# Tuning a helical minibinder against a UPF0102 protein

The target is the UPF0102 protein SAMN05421880_10498 from Pseudomonadota, or possibly one domain of it. Its binding site is one face of a helix together with neighbouring loops.

Target sequence: MKGSDAEHLAAQFLQRQHLILIEKNYRCRFGEIDLIMRDDTVLVFVEVRMRSNNSFGGAAASITTTKQGKLIRAARHYLIQLNVVPACRFDVVLLTGTHNPEIRWIKNAFGE

Starting binder, 75 residues: SMSLEAYRLLVKLFLSWIEMEGIPDNIDDKEALKVFREFVKDAGLEKAALANPKISRKSEREFLKFFREFKRENQ

Computed backbone of the complex, before any changes:
Amino acid sequence: MKGSDAEHLAAQFLQRQHLILIEKNYRCRFGEIDLIMRDDTVLVFVEVRMRSNNSFGGAAASITTTKQGKLIRAARHYLIQLNVVPACRFDVVLLTGTHNPEIRWIKNAFGE
Amino acid sequence: SMSLEAYRLLVKLFLSWIEMEGIPDNIDDKEALKVFREFVKDAGLEKAALANPKISRKSEREFLKFFREFKRENQ
């Protein structure tokens, strides 16, 4: 399963959870954000992760300090360009499996 | 126009970038402003930073204030 397919499935899943898609694949020189969603008044930055099986349970949802830093800096870059800086959070969507993947949504996966 | 909150995020982003780039701690304020302007240009944030001309001079003073605090804290 390609990364773009995983991001599409994650976006569809979150939309079914009543989040609004704002942007896909935001990129700047400091990093990238897979999905930017809105949950009511809260802006949600989403990292989409894939794995082929469930060999590593909760550990697979963890994001390295380096990756967290890149995501935070990319989010700051995005927020700088808004007229009003909204409340925000960072979520992870984990897809497990290569065919008909299971989807796990981890709200507030890490802090700023 | 850029809000104070957005400006504070811009300064935080710049300070993170300086740390990652290993900018020497002995540069003077004139050089620091030069580096800050290049950072803003490089990041594609010129329009956001310069959207309010009346704030741009205030933005430079605020930048120098935070930059001096950054140097002191990372002494």
């Amino acid at each position: 399963m390609k990364g773009s397919d995983a991001e599409h499935l994650a976006a569809q899943f979150l939309q079914r959870q009543h989040l609004i898609l704002i942007e896909k694949n935001y990129r700047c020189r400091f990093g990238e954000i897979d999905l930017i969603m809105r949950d009511d008044t809260v802006l949600v930055f989403v990292e989409v992760r894939m794995r082929s099986n469930n060999s590593f349970g909760g550990a697979a949802a963890s994001i390295t300090t380096t990756k967290q830093g890149k995501l935070i800096r990319a989010a700051r870059h995005y927020l700088i360009q808004l007229n009003v800086v909204p409340a925000c959070r960072f979520d992870v969507v984990l897809l497990t499996g290569t065919h008909n993947p299971e989807i796990r949504w981890i709200k507030n996966a890490f802090g700023e | 126009s850029m809000s104070l909150e957005a400006y504070r995020l811009l300064v935080k982003l710049f300070l993170s970038w300086i740390e990652m780039e290993g900018i020497p701690d002995n540069i003077d304020d004139k050089e620091a402003l030069k580096v800050f302007r290049e950072f803003v240009k490089d990041a594609g944030l010129e329009k956001a930073a310069l959207a309010n001309p009346k704030i741009s001079r205030k933005s430079e003073r605020e930048f120098l204030k935070f930059f001096r605090e950054f140097k002191r804290e990372n002494q």

The target helix presents R73, R76, H77, L79, I80 and Q81, while the loops add R29, F30, N83 and V85, so hydrophobic side chains lie among positively charged arginines. The binder lays helix 1 across this surface, with support from helices 2 and 3. Below, residues belong to the binder unless identified as the target's.

All structures and binding changes here are computed predictions, not laboratory measurements. Each trial is compared with the current lead, initially the starting binder.

## Trial 1

S1Q/L9F/A43N is predicted to be very harmful. In the current lead, L9 on helix 1 nestles against target L79, I80 and V85, while A43 on helix 2 rests on target F30. Larger side chains may crowd both spots, but the variant cannot be placed reliably and no swap is tested alone. The starting binder stays.

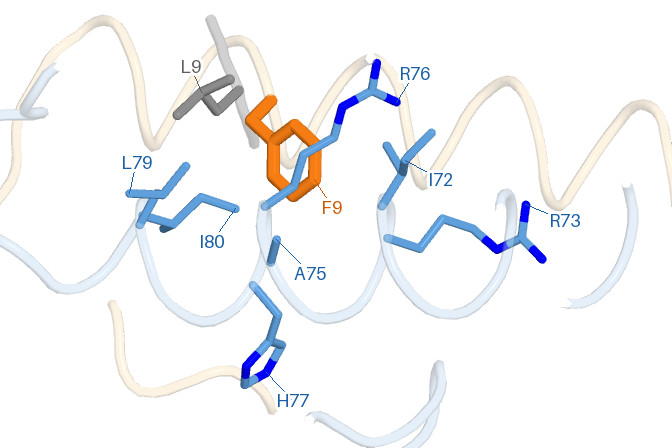
L9F overlaid on the earlier pose, with the old side chain gray, the new one orange, and target residues including R76, L79 and I80 blue. In every panel, a dashed line is a polar contact in that particular model; a bond that most other predictions lack is treated as absent in the text.

## Trial 2

With S1T/L10N/A43H, predicted binding is much weaker, and the swaps are dropped. L10 on helix 1 ordinarily covers target I80, a hydrophobic partner that probably suits polar asparagine poorly. Histidine may also be too large where A43 comes close enough for a backbone hydrogen bond with target H77. No dependable bound structure emerges to check either idea.

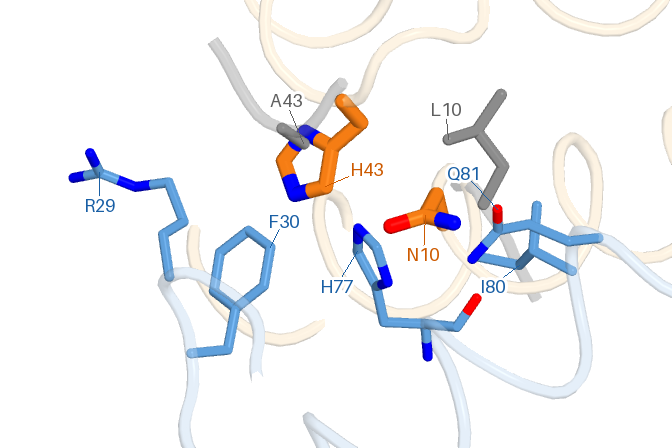
A43H and L10N on the earlier pose, near target F30, H77 and I80.

## Trial 3

E21P/L45F is expected to reduce affinity sharply. E21 only grazes target R29, but proline lacks a backbone amide hydrogen and could disturb helix 1. L45 on helix 3 fits against target H77, I80 and Q81, where a rigid ring may not. The variant's placement is uncertain, and it is discarded.

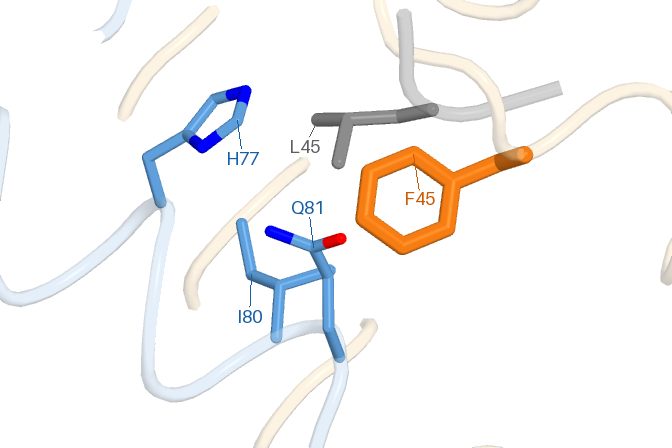
L45F on the earlier pose, beside target H77, I80 and Q81.

## Trial 4

With R8K/I55K, predicted affinity increases greatly. Neither position, on helices 1 and 4 respectively, touches the target consistently before or after, and elsewhere F39 loses its packing against target F30. The contacts do not explain the gain. Both lysines are carried forward in what is now the current lead.

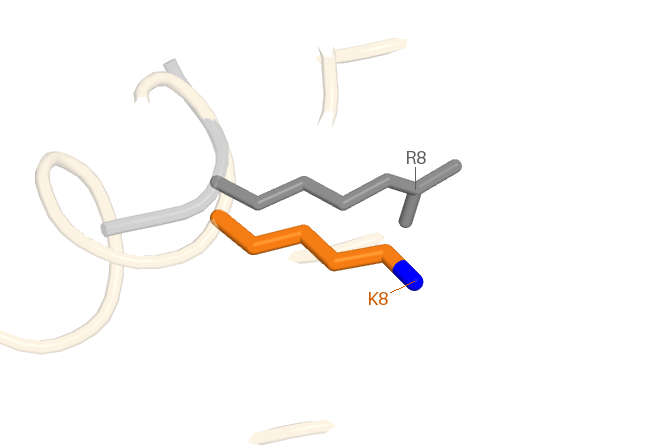
R8K, with no target residue near enough to draw.

## Trial 5

S3K/L10M is predicted to be harmful and is not kept. Loop residue 3 gives up its light touch on target N83 and V85, while M10 still meets target I80 and M2 gains contact with target V84. Flexible methionine may fit less snugly than leucine, or lysine may be unwelcome near a positive site.

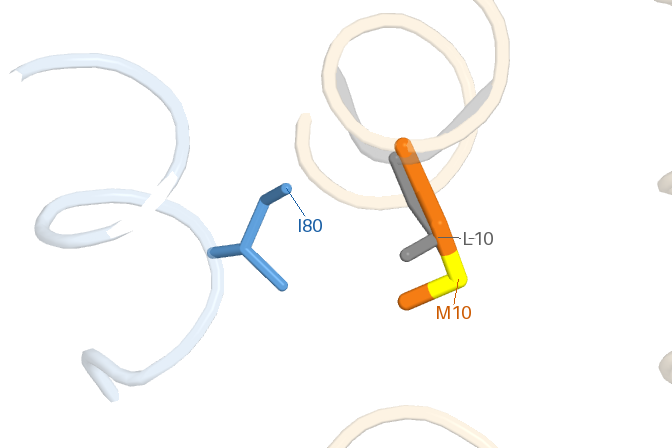
L10M beside target I80.

## Trial 6

Predicted binding is far weaker for W17Q/D42Q, which is set aside. In the current lead, W17 on helix 1 lies against target F30, and D42 on helix 2 forms a salt bridge with target R29. The glutamines remove both an aromatic surface and a complementary charge from this target loop, plausibly explaining why no convincing complex is modelled.

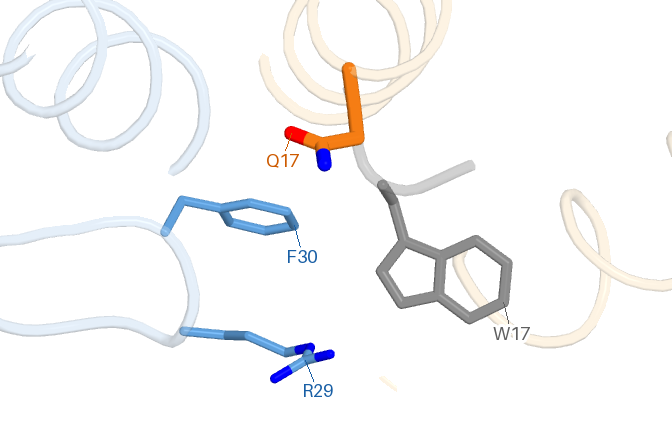
W17Q on the earlier pose, with target R29 and F30.

## Trial 7

S3Y/L9V is expected to reduce affinity greatly. S3 is peripheral, whereas L9 in the current lead reaches target R76, L79, I80 and V85. Valine is shorter and less suited to a helix, so it may leave this patch underfilled, although its contacts cannot be assigned. Neither swap is retained.

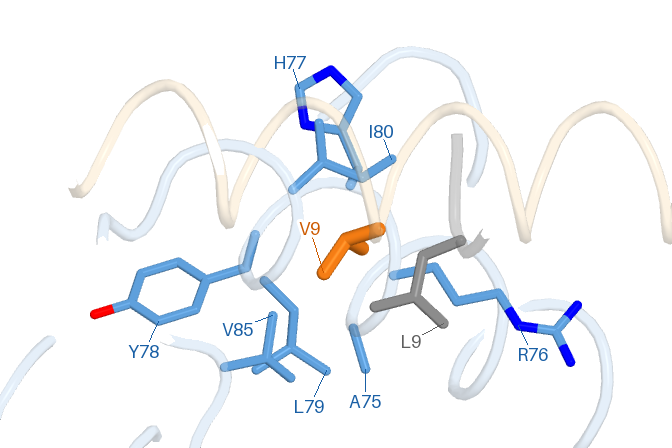
L9V on the earlier pose, facing target R76, L79, I80 and V85.

## Trial 8

For A6V/L9M, predicted affinity decreases steeply. M9 keeps leucine's partners, and V6 on helix 1 presses against target I80 and N83, where alanine only brushed I80 and V85. Meanwhile, D42 loses its packing against target R29. Added bulk may shift the binder, so touching more of the target locally need not help. The current lead stands.

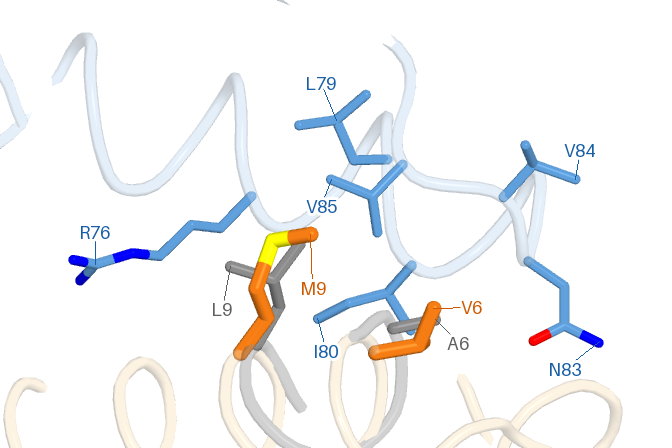
L9M and A6V among target R76, L79, I80, N83 and V85.

## Trial 9

S16M/D42N is predicted to be highly harmful and is rejected. S16 on helix 1 sits against target R73, perhaps with little room for methionine. Asparagine preserves the approximate shape of D42 but not the charge that pairs with target R29. Either swap could account for the lack of a reliable binding arrangement.

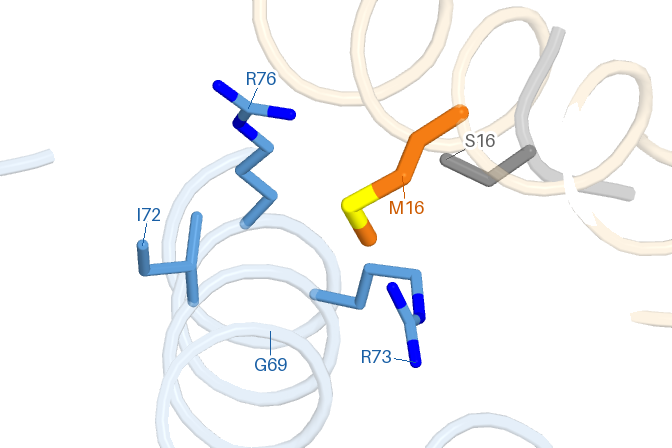
S16M on the earlier pose, near target R73 and R76.

## Trial 10

Predicted binding is weaker with A43S/P53K/F67W. S43 retains the contact with target F30 and the backbone hydrogen bond to target H77, while the helix 4 positions, 53 and 67, make no lasting contact in either form.

Elsewhere, S16 gains a hydrogen bond to target R73 and F39 returns to target F30. However, L9 leaves target R76, M20 leaves target F30, and E21 loses a salt bridge to target R29. The trade appears unfavorable, and the swaps are dropped.

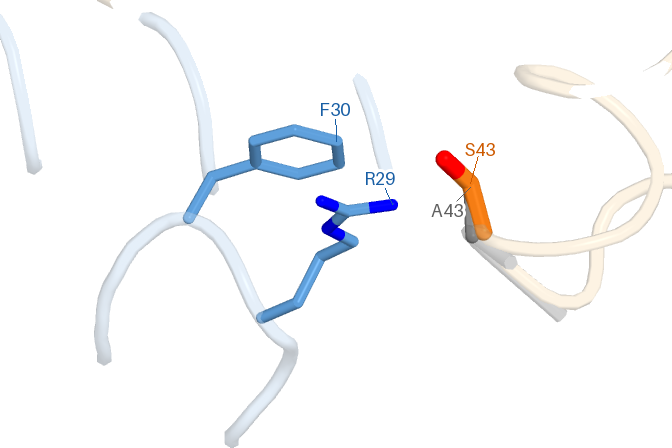
A43S beside target R29 and F30.

## Trial 11

S3W/D42Y is expected to reduce affinity severely. Tryptophan adds bulk where S3 skims target N83 and V85, and tyrosine cannot reproduce the salt bridge from D42 to target R29. The lost charge is again a plausible cause, though there is no trustworthy complex to inspect. The current lead is unchanged.

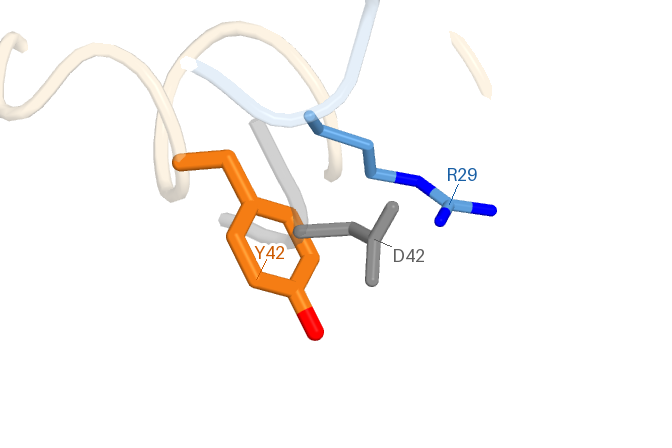
D42Y on the earlier pose, next to target R29.

## Trial 12

With L10E/S16D/D42G, predicted affinity decreases drastically. Aspartate near target R73 might seem attractive, but L10E puts a charge in place of a hydrophobic partner of target I80, and D42G removes the side chain that pairs with target R29. Charge probably needs precise placement. The variant has no well-defined binding position and is discarded.

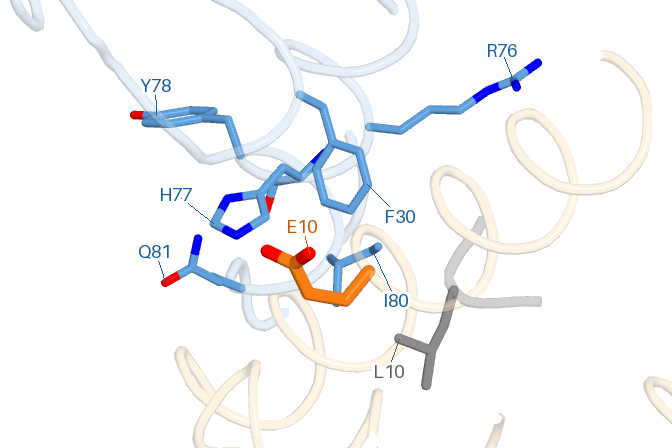
L10E on the earlier pose, near target H77, I80 and Q81.

## Trial 13

M2Y/A6L/L9R is predicted to be very harmful. M2 and A6 touch target I80 only lightly, and both become bulkier. Arginine at position 9 would bring positive charge onto the hydrophobic patch beside target R76, a likely mismatch. The variant cannot be positioned with confidence and goes no further.

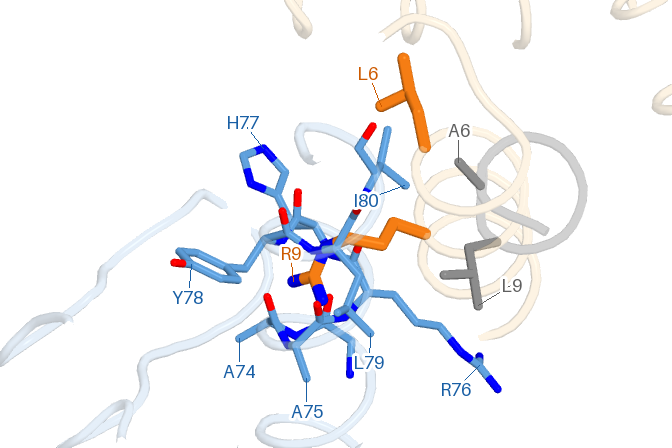
L9R and A6L on the earlier pose, with target R76, L79 and I80.

## Trial 14

K12L/S56R/E62A is expected to enhance affinity. K12 on helix 1 holds its positive charge close to target R76. Leucine keeps that contact without the charge, presumably relieving repulsion, and M2 also settles against target I80. Positions 56 and 62 on helix 4 have no steady target contacts before or after. K12L thus offers the clearest explanation, though it is not tested alone. All three swaps join the current lead.

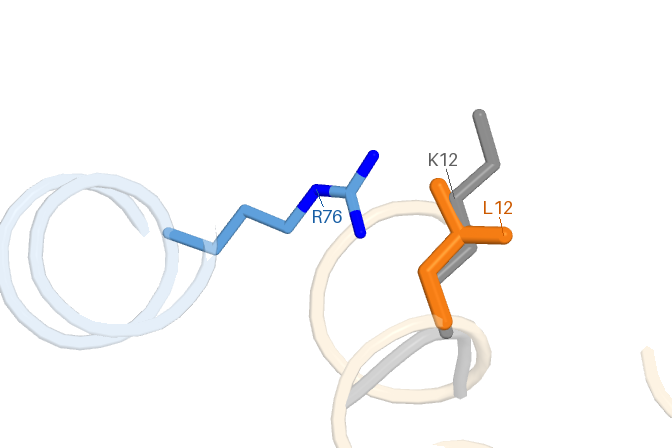
K12L beside target R76.

## Trial 15

Predicted binding is much weaker for L10I/S16E/F39M, so it is not adopted. Isoleucine branches nearer the backbone than leucine and may meet target I80 awkwardly. Glutamate could attract target R73 yet be too large at position 16, and F39M removes a helix 2 ring that brushes target F30. Without a dependable complex, these remain possibilities.

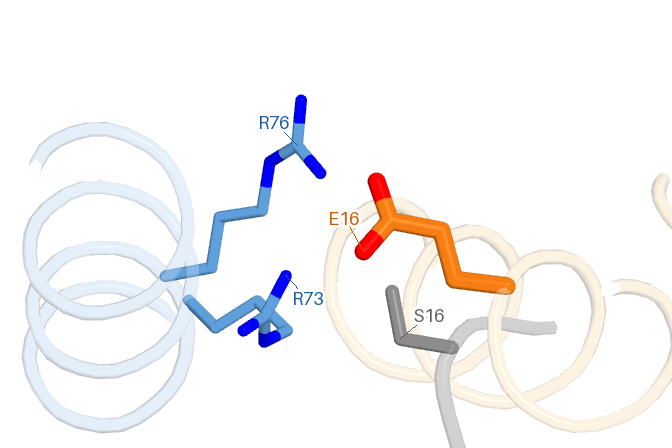
S16E on the earlier pose, near target R73 and R76.

## Trial 16

With V11F/L50F/S59T, predicted binding is stronger. The positions lie in helix 1, a loop and helix 4, and none engages the target steadily in either form. M2 even loses its packing against target I80. The contacts leave the gain unexplained, although better packing within the binder is conceivable. This variant becomes the current lead.

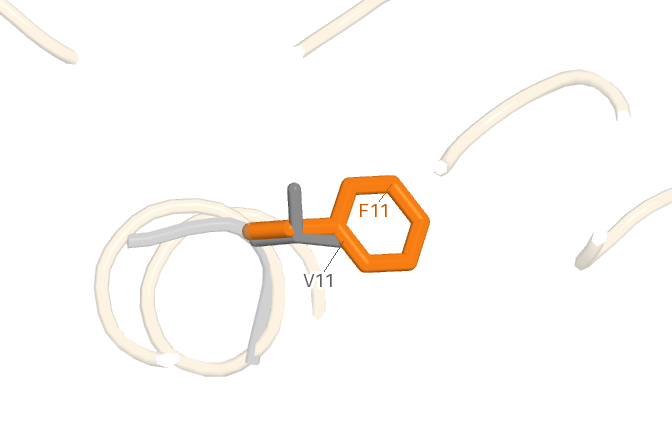
V11F, with no target residue close enough to show.

## Trial 17

L12I/L13R/L45F is predicted to be strongly harmful and is rejected. L13 occupies the middle of the interface, touching target F30, R73, H77 and I80, so arginine would probably bury a charge beside another positive group. The other swaps reshape side chains that meet target R76 and the patch around target Q81. No reliable bound arrangement remains.

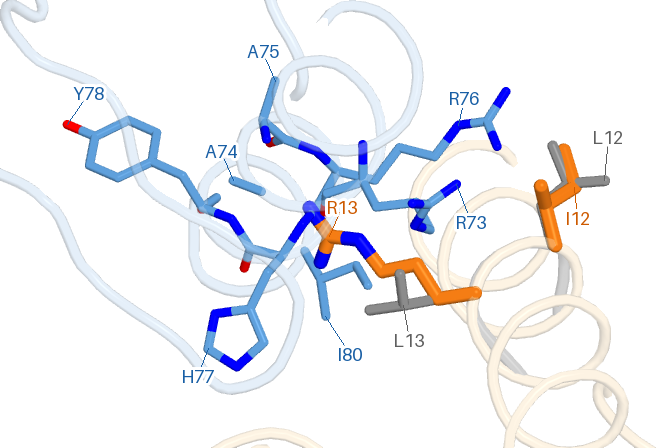
L13R and L12I on the earlier pose, facing target R73, R76, H77 and I80.

## The resulting design

The best design comes from trial 16 and carries R8K/V11F/K12L/L50F/I55K/S56R/S59T/E62A. Its interface is modelled with confidence, and its predicted binding is much stronger than that of the starting binder.

Final sequence: SMSLEAYKLLFLLFLSWIEMEGIPDNIDDKEALKVFREFVKDAGLEKAAFANPKKRRKTERAFLKFFREFKRENQ

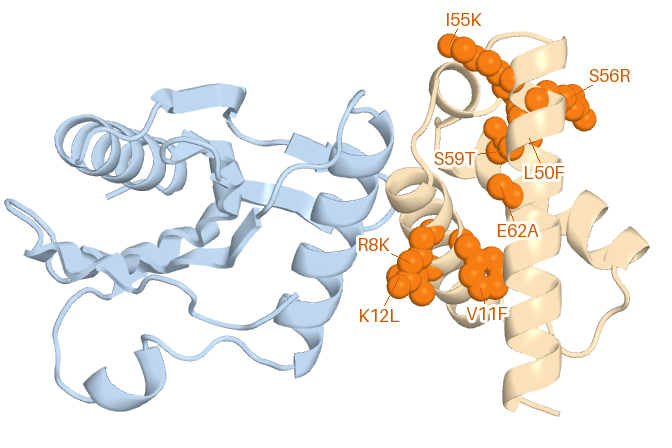
The final complex, with the target pale blue, the binder pale orange, and side chains that differ from the start as orange spheres.

## What this target wants from a binder

The predictions favor leucines at binder positions 9, 10, 13 and 45, gathered around target I80. Target F30 is covered by the binder's L13, W17, M20, F39 and small A43, whose backbone hydrogen-bonds to target H77. The target's arginines take different partners: acidic D42 for R29, small S16 for R73, and nonpolar L12 for R76.

Because swaps come in groups, individual preferences are inferences. The predictions argue against reshaping or charging the central leucines, enlarging positions 16 or 43, removing the charge at 42, or placing a positive residue beside target R76. They favor preserving this core while exploring its rim and positions without direct target contact, where all the retained swaps lie.